# Editing a minibinder against a Nocardia UTRA domain-containing protein

Target sequence: MTRDLFGNSSMPATFEAETGADGVEVSVSYDWISATEDLAQMLRVAEGTELLARTFRYTLDGTPHQIAREYMRADLARECGLTGPDAEVPGRNTAMWLERAGIHLYREHLVLQTRNPTAEEREALAVPVGVPVYEKVLTTFDEENSPLDARRILVVADRIIYTADRVHPRRDTQDVGAESC

Starting binder: SRRFSLDNEEGYIEIEIEEAPGSGKISRIEMVVEPYTSNEFVDYLEAELTRFFAERAKVEELAEFLERLGFKEIS

Here is the predicted structure of the unmutated complex.
């Protein structure tokens, strides 16, 4: 199975079955929180707005590998059926939950960067001293440019195991792999 | 930083790449998708950006890859 450990916040069903990798485990927890100033700005809601925070913790061969946190308005989460960890469907990512509720992703914004971990992050991910974390922040928006969800994914840089790239169909007229119409 | 755009009948994608001082390696990638009709292409692009980033690739390597995909450097 092609591993997608740095961009997907979902309960893997086929990942563990397909890899035979044996060492990949994931857990998810739900927290219903009041939007902090930072989250309120990210989701363009009032500070104090109720949010669902879903936290996915991945371990590889017993070692912490990745933590992904996804945030969305609580009313949206309930509309999608995201009511607690027992509602999770293996292999269903956030985009699939939104689509099933008739909510279409229209725009997205991605930021990838490295940074030094906070003390809490260093402990949670068992990050060695001096080793940075890779941070991926993905925000998706509806047709009215309103944020639907925001995902913050942290990966320990020295523990990333990359699989073969997924083969992507390309148009014949773009011999160098460029895609256009 | 260096900026690239793909602007065609399918839509618009803009990518900005920042370099870590003194190394030529990528320190930050930002992408904005202003709807693009091929969801498969956007998913592929996101995965590739993540791979270049995680492999600590050189900015020039990613720039060449983007140009092969039809992106043009802007600014």
């Amino acid at each position: 199975m092609t591993r997608d450990l740095f961009g997907n916040s979902s309960m893997p069903a086929t990942f563990e079955a397909e890899t035979g990798a044996d060492g990949v485990e994931v857990s998810v927890s739900y927290d219903w929180i009041s939007a902090t100033e930072d989250l309120a700005q990210m989701l363009r809601v009032a500070e104090g707005t109720e949010l669902l925070a879903r936290t996915f913790r991945y371990t590889l061969d017993g070692t912490p590998h990745q933590i992904a946190r996804e945030y969305m308005r609580a009313d949206l989460a309930r509309e999608c059926g995201l009511t607690g960890p027992d509602a999770e469907v293996p292999g269903r990512n956030t985009a699939m939950w939104l689509e099933r509720a008739g909510i279409h992703l229209y725009r997205e914004h991605l930021v990838l960067q490295t940074r030094n971990p906070t003390a809490e992050e260093r402990e949670a991910l068992a990050v060695p001293v001096g080793v940075p974390v890779y941070e991926k922040v993905l925000t998706t928006f509806d047709e009215e440019n309103s944020p639907l969800d925001a995902r913050r994914i942290l990966v320990v840089a020295d523990r990333i195991i990359y699989t073969a790239d997924r083969v992507h169909p390309r148009r014949d007229t773009q011999d160098v792999g460029a895609e256009s119409c | 930083s260096r900026r690239f755009s793909l602007d065609n009948e399918e839509g618009y994608i803009e990518i900005e790449i920042e370099e870590a001082p003194g190394s030529g390696k990528i320190s930050r990638i930002e992408m904005v998708v202003e709807p693009y009709t091929s969801n498969e292409f956007v998913d592929y692009l996101e995965a590739e950006l993540t791979r270049f980033f995680a492999e600590r690739a050189k900015v020039e390597e990613l720039a060449e890859f983007l140009e092969r995909l039809g992106f043009k450097e802007i600014s």

Every structure and binding outcome here comes from prediction rather than measurement.

## Round 1: aspartate in place of Phe41 and Glu46, histidine in place of Leu49

This binder underperformed the starting design by far in silico, and could not be placed confidently. Its Glu46 had formed a salt bridge with target Lys136, which shorter aspartate may struggle to reach. Making two hydrophobic helix residues polar could also have destabilized the fold.

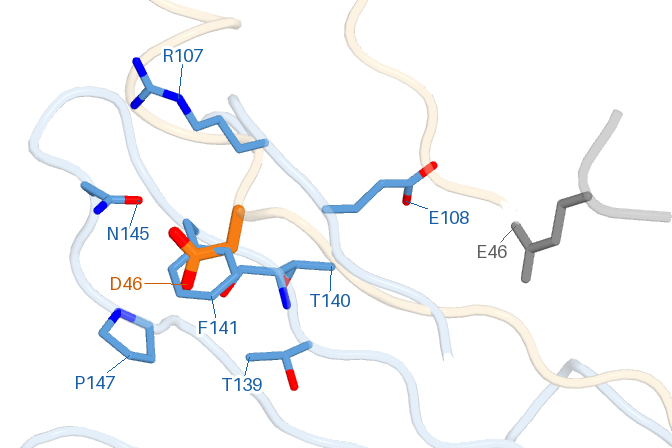
Aspartate in place of Glu46, overlaid on the earlier pose, with the old side chain gray, the new orange, and target residues including Arg107 and Glu108 blue. In every panel, a dashed line is a polar contact in that particular model; only those that persist from model to model count as bonds in the text.

## Round 2: aspartate in place of Glu34, phenylalanine in place of Leu69

The pair greatly underperformed the start in silico, leaving no reliable pose. Binder Glu34 had paired with target Arg107, and binder Leu69 had rested against target Gly177. Either the shorter acid or the bulkier ring might have been responsible.

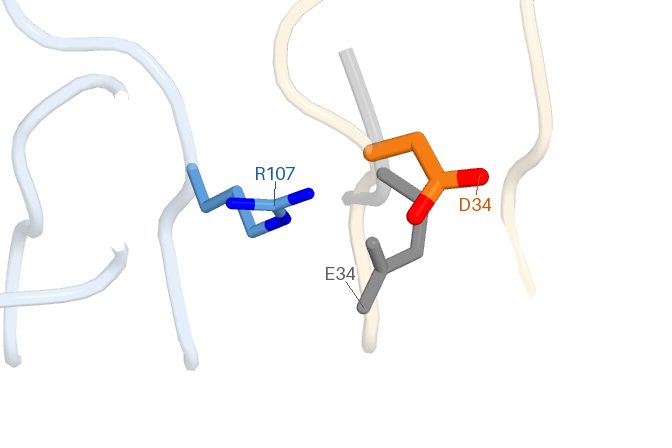
Aspartate in place of Glu34, overlaid on the earlier pose beside target Arg107.

## Round 3: valine in place of Ile29, tyrosine in place of Glu46

This variant roughly matched the start in silico. Binder Val29 kept the backbone hydrogen bond to target Leu112. Tyrosine exchanged the salt bridge for packing against target Leu110 and Leu138, suggesting that an acid was dispensable here.

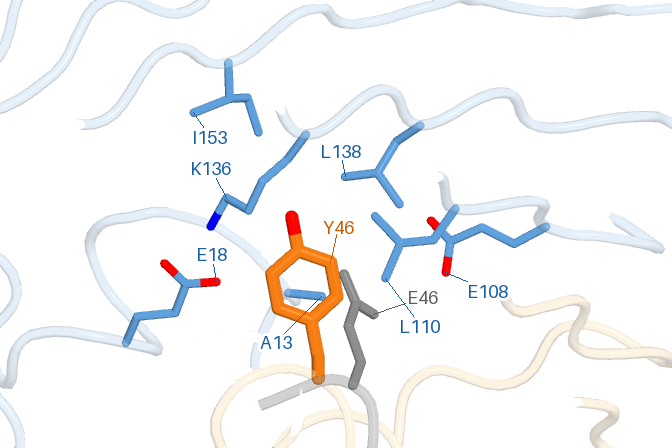
Tyrosine in place of Glu46, near target Leu110, Lys136 and Leu138.

## Round 4: glutamate in place of Val42, lysine in place of Glu46

In silico, these edits underperformed the start badly. The binder adopted a different pose, with its Lys46 against target Pro85. Its Val42 had grazed target Glu108, so an acid there may have been repelled, though neither edit was tested alone.

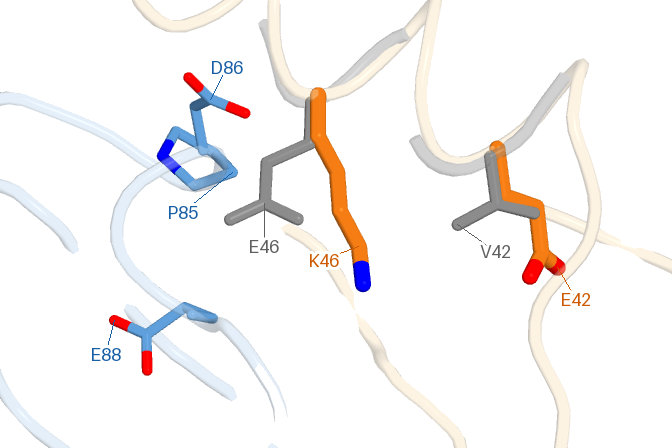
Lysine and glutamate in place of Glu46 and Val42, near target Pro85, with the old binder overlaid on the new pose.

## Round 5: phenylalanine in place of Leu6, methionine in place of Glu30

The result fell far below the start in silico. Binder Glu30 had hydrogen-bonded to target His109 and lain against target Val111. In the new pose, neither edited residue held a steady contact, perhaps because methionine could not replace that polar anchor.

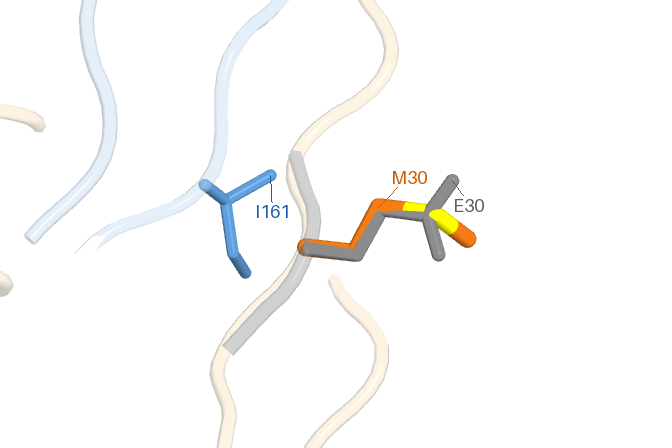
Methionine in place of Glu30, near target Ile161, with the old binder overlaid on the new pose.

## Round 6: phenylalanine in place of Met31, alanine in place of Tyr44, valine in place of Arg68

Together these underperformed the start by a wide margin in silico. Yet binder Phe31 retained both backbone bonding and packing with target Leu110, and the alanine met target Leu5. Binder Thr50 left target Phe6, but the contacts hardly explain so large a loss.

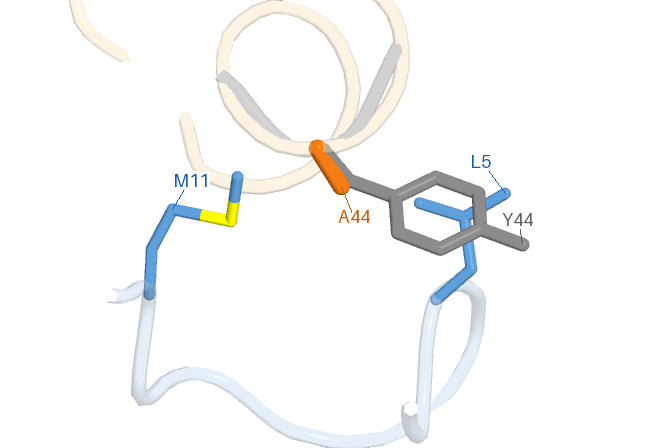
Alanine in place of Tyr44, near target Leu5 and Met11, with the old binder overlaid on the new pose.

## Round 7: arginine in place of Pro35, glutamate in place of Ser38, phenylalanine in place of Tyr44

Performance in silico stayed level with the start. Binder Arg35, which unlike proline has a backbone NH, made a backbone hydrogen bond with target Tyr106, without net benefit. The other two residues had little or no target contact.

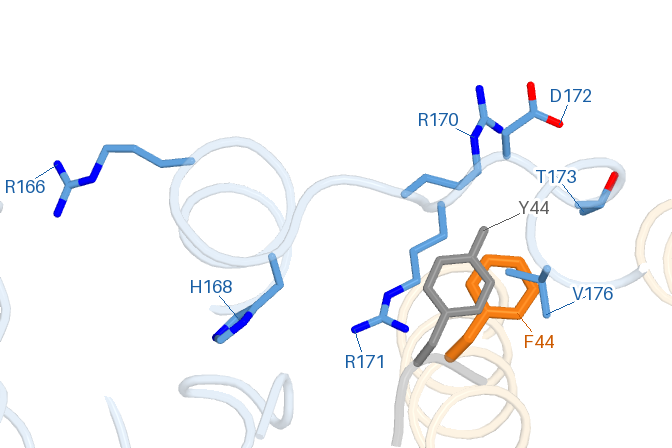
Phenylalanine in place of Tyr44, near target Arg171 and Asp172.

## Round 8: glutamine in place of Phe53, aspartate in place of Arg56

The variant about equalled the start in silico, so the start remained the best design so far. Binder Gln53 still lay against target Leu112, Gln113 and Tyr134, suggesting that this patch did not require a ring. The aspartate made no lasting contact.

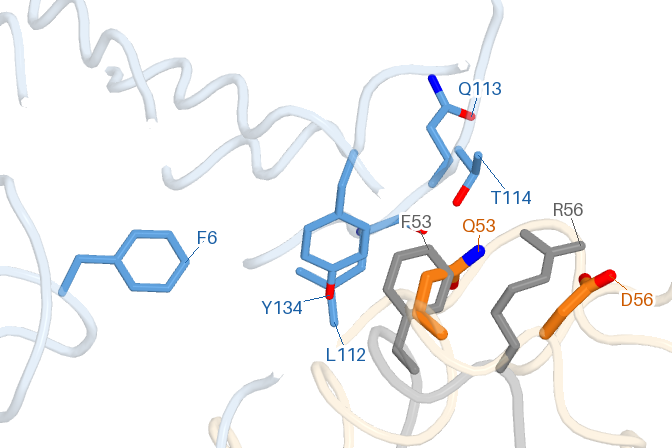
Glutamine and aspartate in place of Phe53 and Arg56, near target Leu112, Gln113 and Tyr134.

## Round 9: aspartate in place of Glu40, leucine in place of Phe53

This pair outperformed the start in silico, and both edits were carried forward. Binder Leu53 covered target Leu112, Gln113 and Thr114, while binder Asp40 only brushed target His168. Smaller leucine may have let the helix settle differently, but the shifted pose also lost interactions, including the salt bridge to target Arg107, so the contacts leave the gain unexplained.

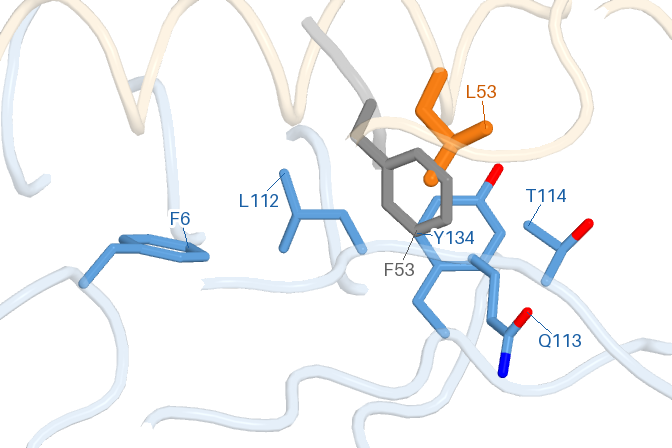
Leucine in place of Phe53, near target Leu112, Gln113 and Thr114.

## Round 10: tryptophan in place of Glu30, threonine in place of Asn39 and Asp40

These edits greatly underperformed the best design so far in silico, and the pose became uncertain. Binder residues 39 and 40 had been peripheral, whereas its Glu30 had hydrogen-bonded to target His109. As in round 5, losing that glutamate was a plausible but unisolated cause.

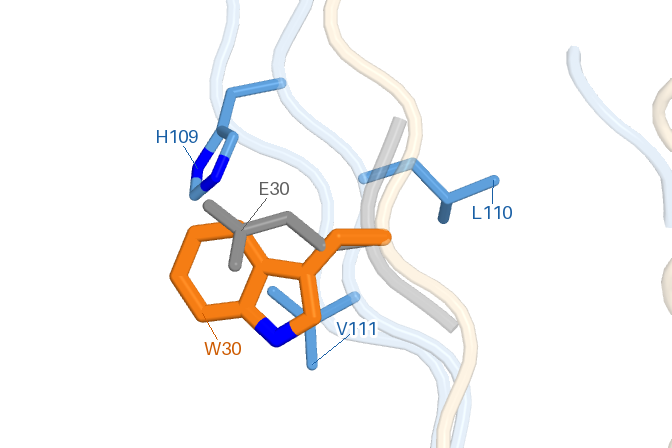
Tryptophan in place of Glu30, overlaid on the earlier pose beside target His109 and Val111.

## Round 11: alanine in place of Ser27, threonine in place of Val32

In silico, this was roughly a tie with the best design so far, and neither edit was kept. Binder Thr32, branched like valine and similarly suited to a strand, stayed against target Arg107 but left target His109. The alanine remained marginal.

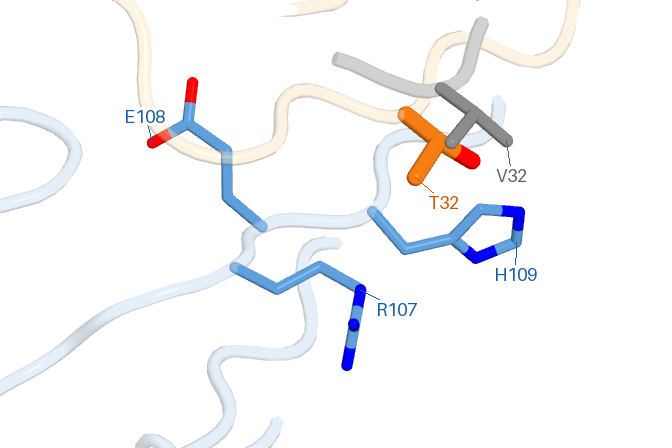
Threonine in place of Val32, near target Arg107 and His109.

## Round 12: leucine in place of Glu10, threonine in place of Ser27

The variant performed much like the best design so far in silico and was set aside. Binder Thr27 only skimmed target residues 112–114, and the leucine found no stable partner, consistent with neither side chain contributing much.

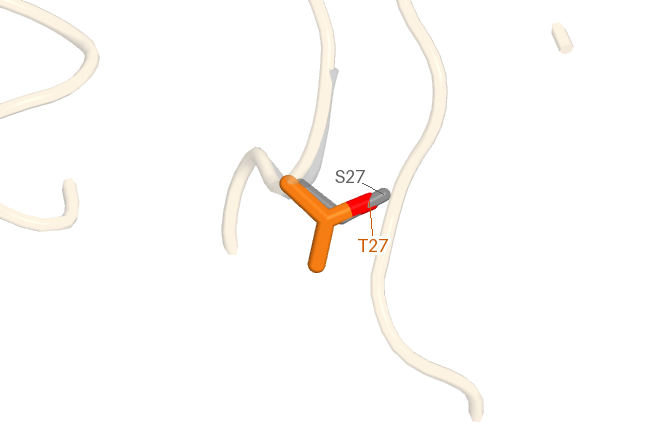
Threonine in place of Ser27, with no target residue near enough to draw.

## Round 13: phenylalanine in place of Arg28, tyrosine in place of Glu46, glutamate in place of Arg51

This combination heavily underperformed the best design so far in silico, with no dependable pose. Binder Arg28 had lain across target Val111 and Gln113, and binder Arg51 had paired with target Asp165, which glutamate could repel. Since the tyrosine was tolerated in round 3, the arginine replacements seem likelier causes.

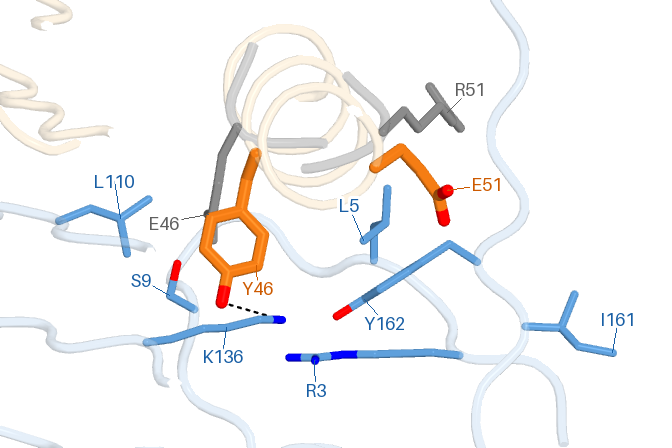
Tyrosine and glutamate in place of Glu46 and Arg51, near target Leu110, Lys136 and Ile161.

## Round 14: glycine in place of Asn39, glutamine in place of Tyr44, tryptophan in place of Thr50

The edits came out about even with the best design so far in silico and were dropped. Binder Trp50 reached beyond target Ile160 to Leu112, Tyr134 and Lys136. The other two positions lost their contacts, possibly offsetting the broader packing.

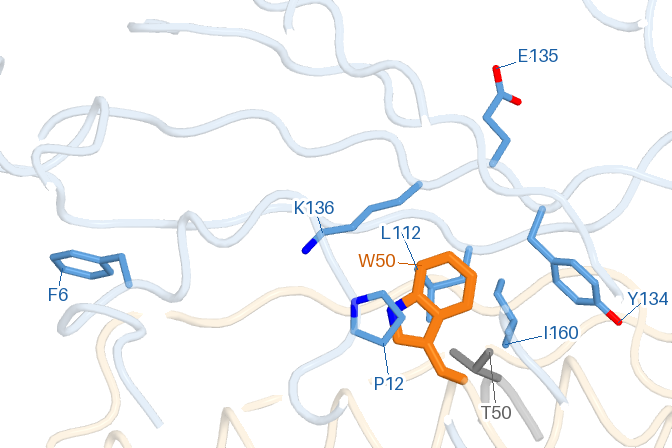
Tryptophan in place of Thr50, near target Leu112, Tyr134, Lys136 and Ile160.

## Round 15: leucine in place of Met31, glutamine in place of Val32, tyrosine in place of Asn39

In silico, the trio underperformed the best design so far. Binder Leu31 preserved the contacts with target Leu110, but binder Gln32 no longer lay against target Arg107, and the tyrosine had no steady partner. The helix also lost contacts with target Ile161 and Ala164, which may have contributed.

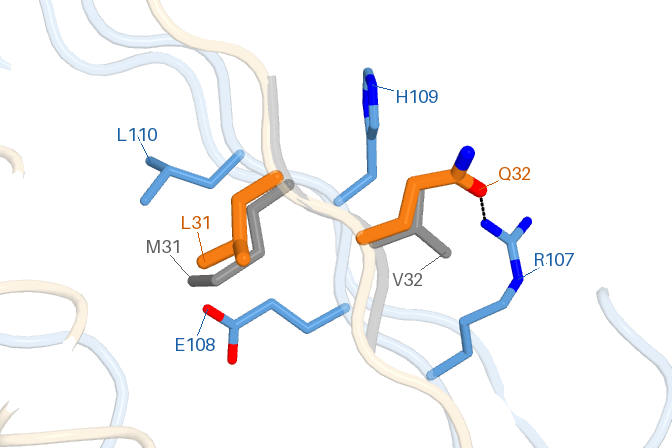
Leucine and glutamine in place of Met31 and Val32, beside target residues Arg107 through Leu110.

## Round 16: tyrosine in place of Val33, arginine in place of Glu46, phenylalanine in place of Thr50

This variant outperformed the best design so far in silico, and all three edits were kept. Binder Phe50 nestled among target Leu112, Tyr134, Lys136, Val155 and Ile160, a largely hydrophobic patch suited to a ring. Binder residue 46 switched its salt bridge from target Lys136 to Glu108, against which binder Tyr33 also packed. Given the tie with an aromatic in round 14, the gain may reflect the combination.

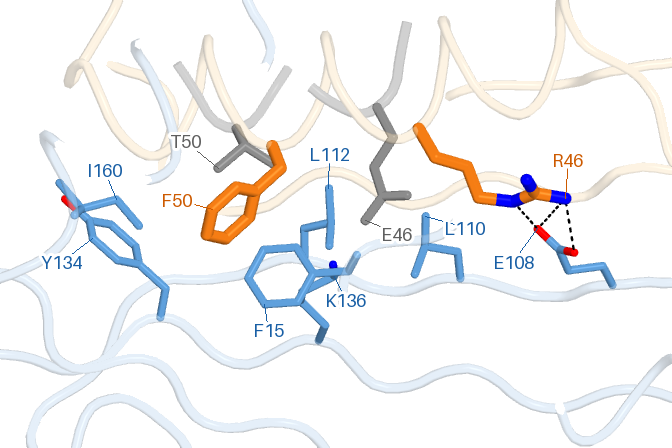
Phenylalanine and arginine in place of Thr50 and Glu46, near target Glu108, Leu112 and Tyr134.

## Round 17: tyrosine in place of Met31, glutamine in place of Glu34

The pair underperformed the best design so far in silico. Binder Tyr31 and Gln34 added hydrogen bonds to target Glu108 and Tyr106, respectively. These apparently did not compensate for losing the salt bridge to target Arg107 and binder Tyr36's hold on target Leu105 and Tyr106.

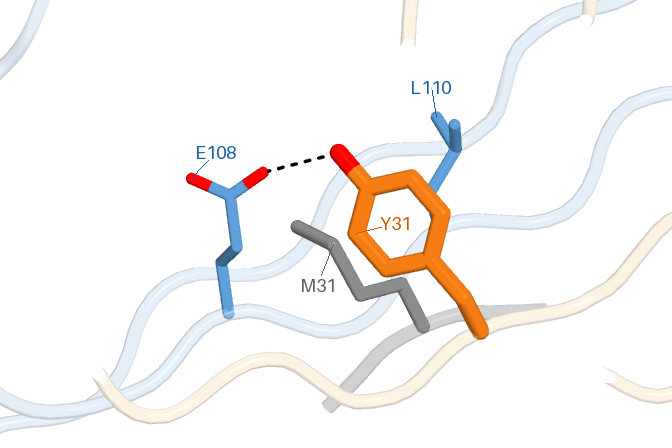
Tyrosine in place of Met31, near target Glu108 and Leu110.

## What the predictions favor

The best design overall came from round 16: SRRFSLDNEEGYIEIEIEEAPGSGKISRIEMVYEPYTSNDFVDYLRAELFRFLAERAKVEELAEFLERLGFKEIS

Carrying Tyr33, Asp40, Arg46, Phe50 and Leu53, it far outperformed the start in silico, with a confidently predicted interface.

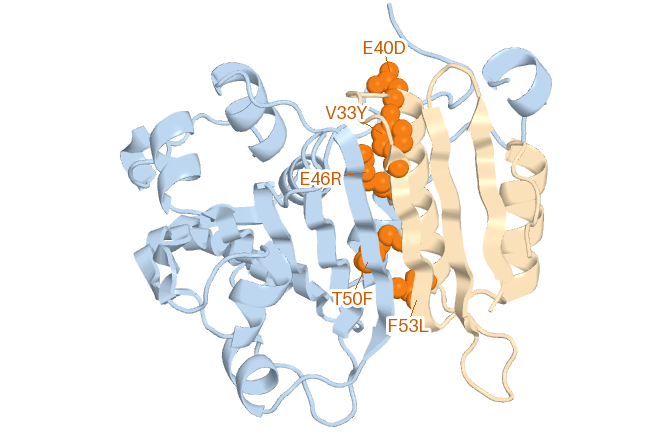
The final complex, target pale blue and binder pale orange, with side chains that differ from the start as orange spheres.

The predictions favor a binder strand paired with the target's: binder residues 27, 29, 31 and 33, followed by loop residue 36, made backbone hydrogen bonds to target Thr114, Leu112, Leu110, Glu108 and Tyr106. Along that strand, they favor glutamate at 30 for target His109, methionine at 31 for target Leu110, and glutamate at 34 for target Arg107.

On the binder's helix, they favor phenylalanine at 50 and leucine at 53 over the target's Leu112–Tyr134 patch, and arginine at 46 joining the strand's Tyr33 at target Glu108.

They disfavor combinations that replace binder Glu30, Met31 or Glu34, put acids at its positions 41, 42 or 51, or shorten the acid at 46. Because every round combined edits, each of these single-position preferences remains an inference.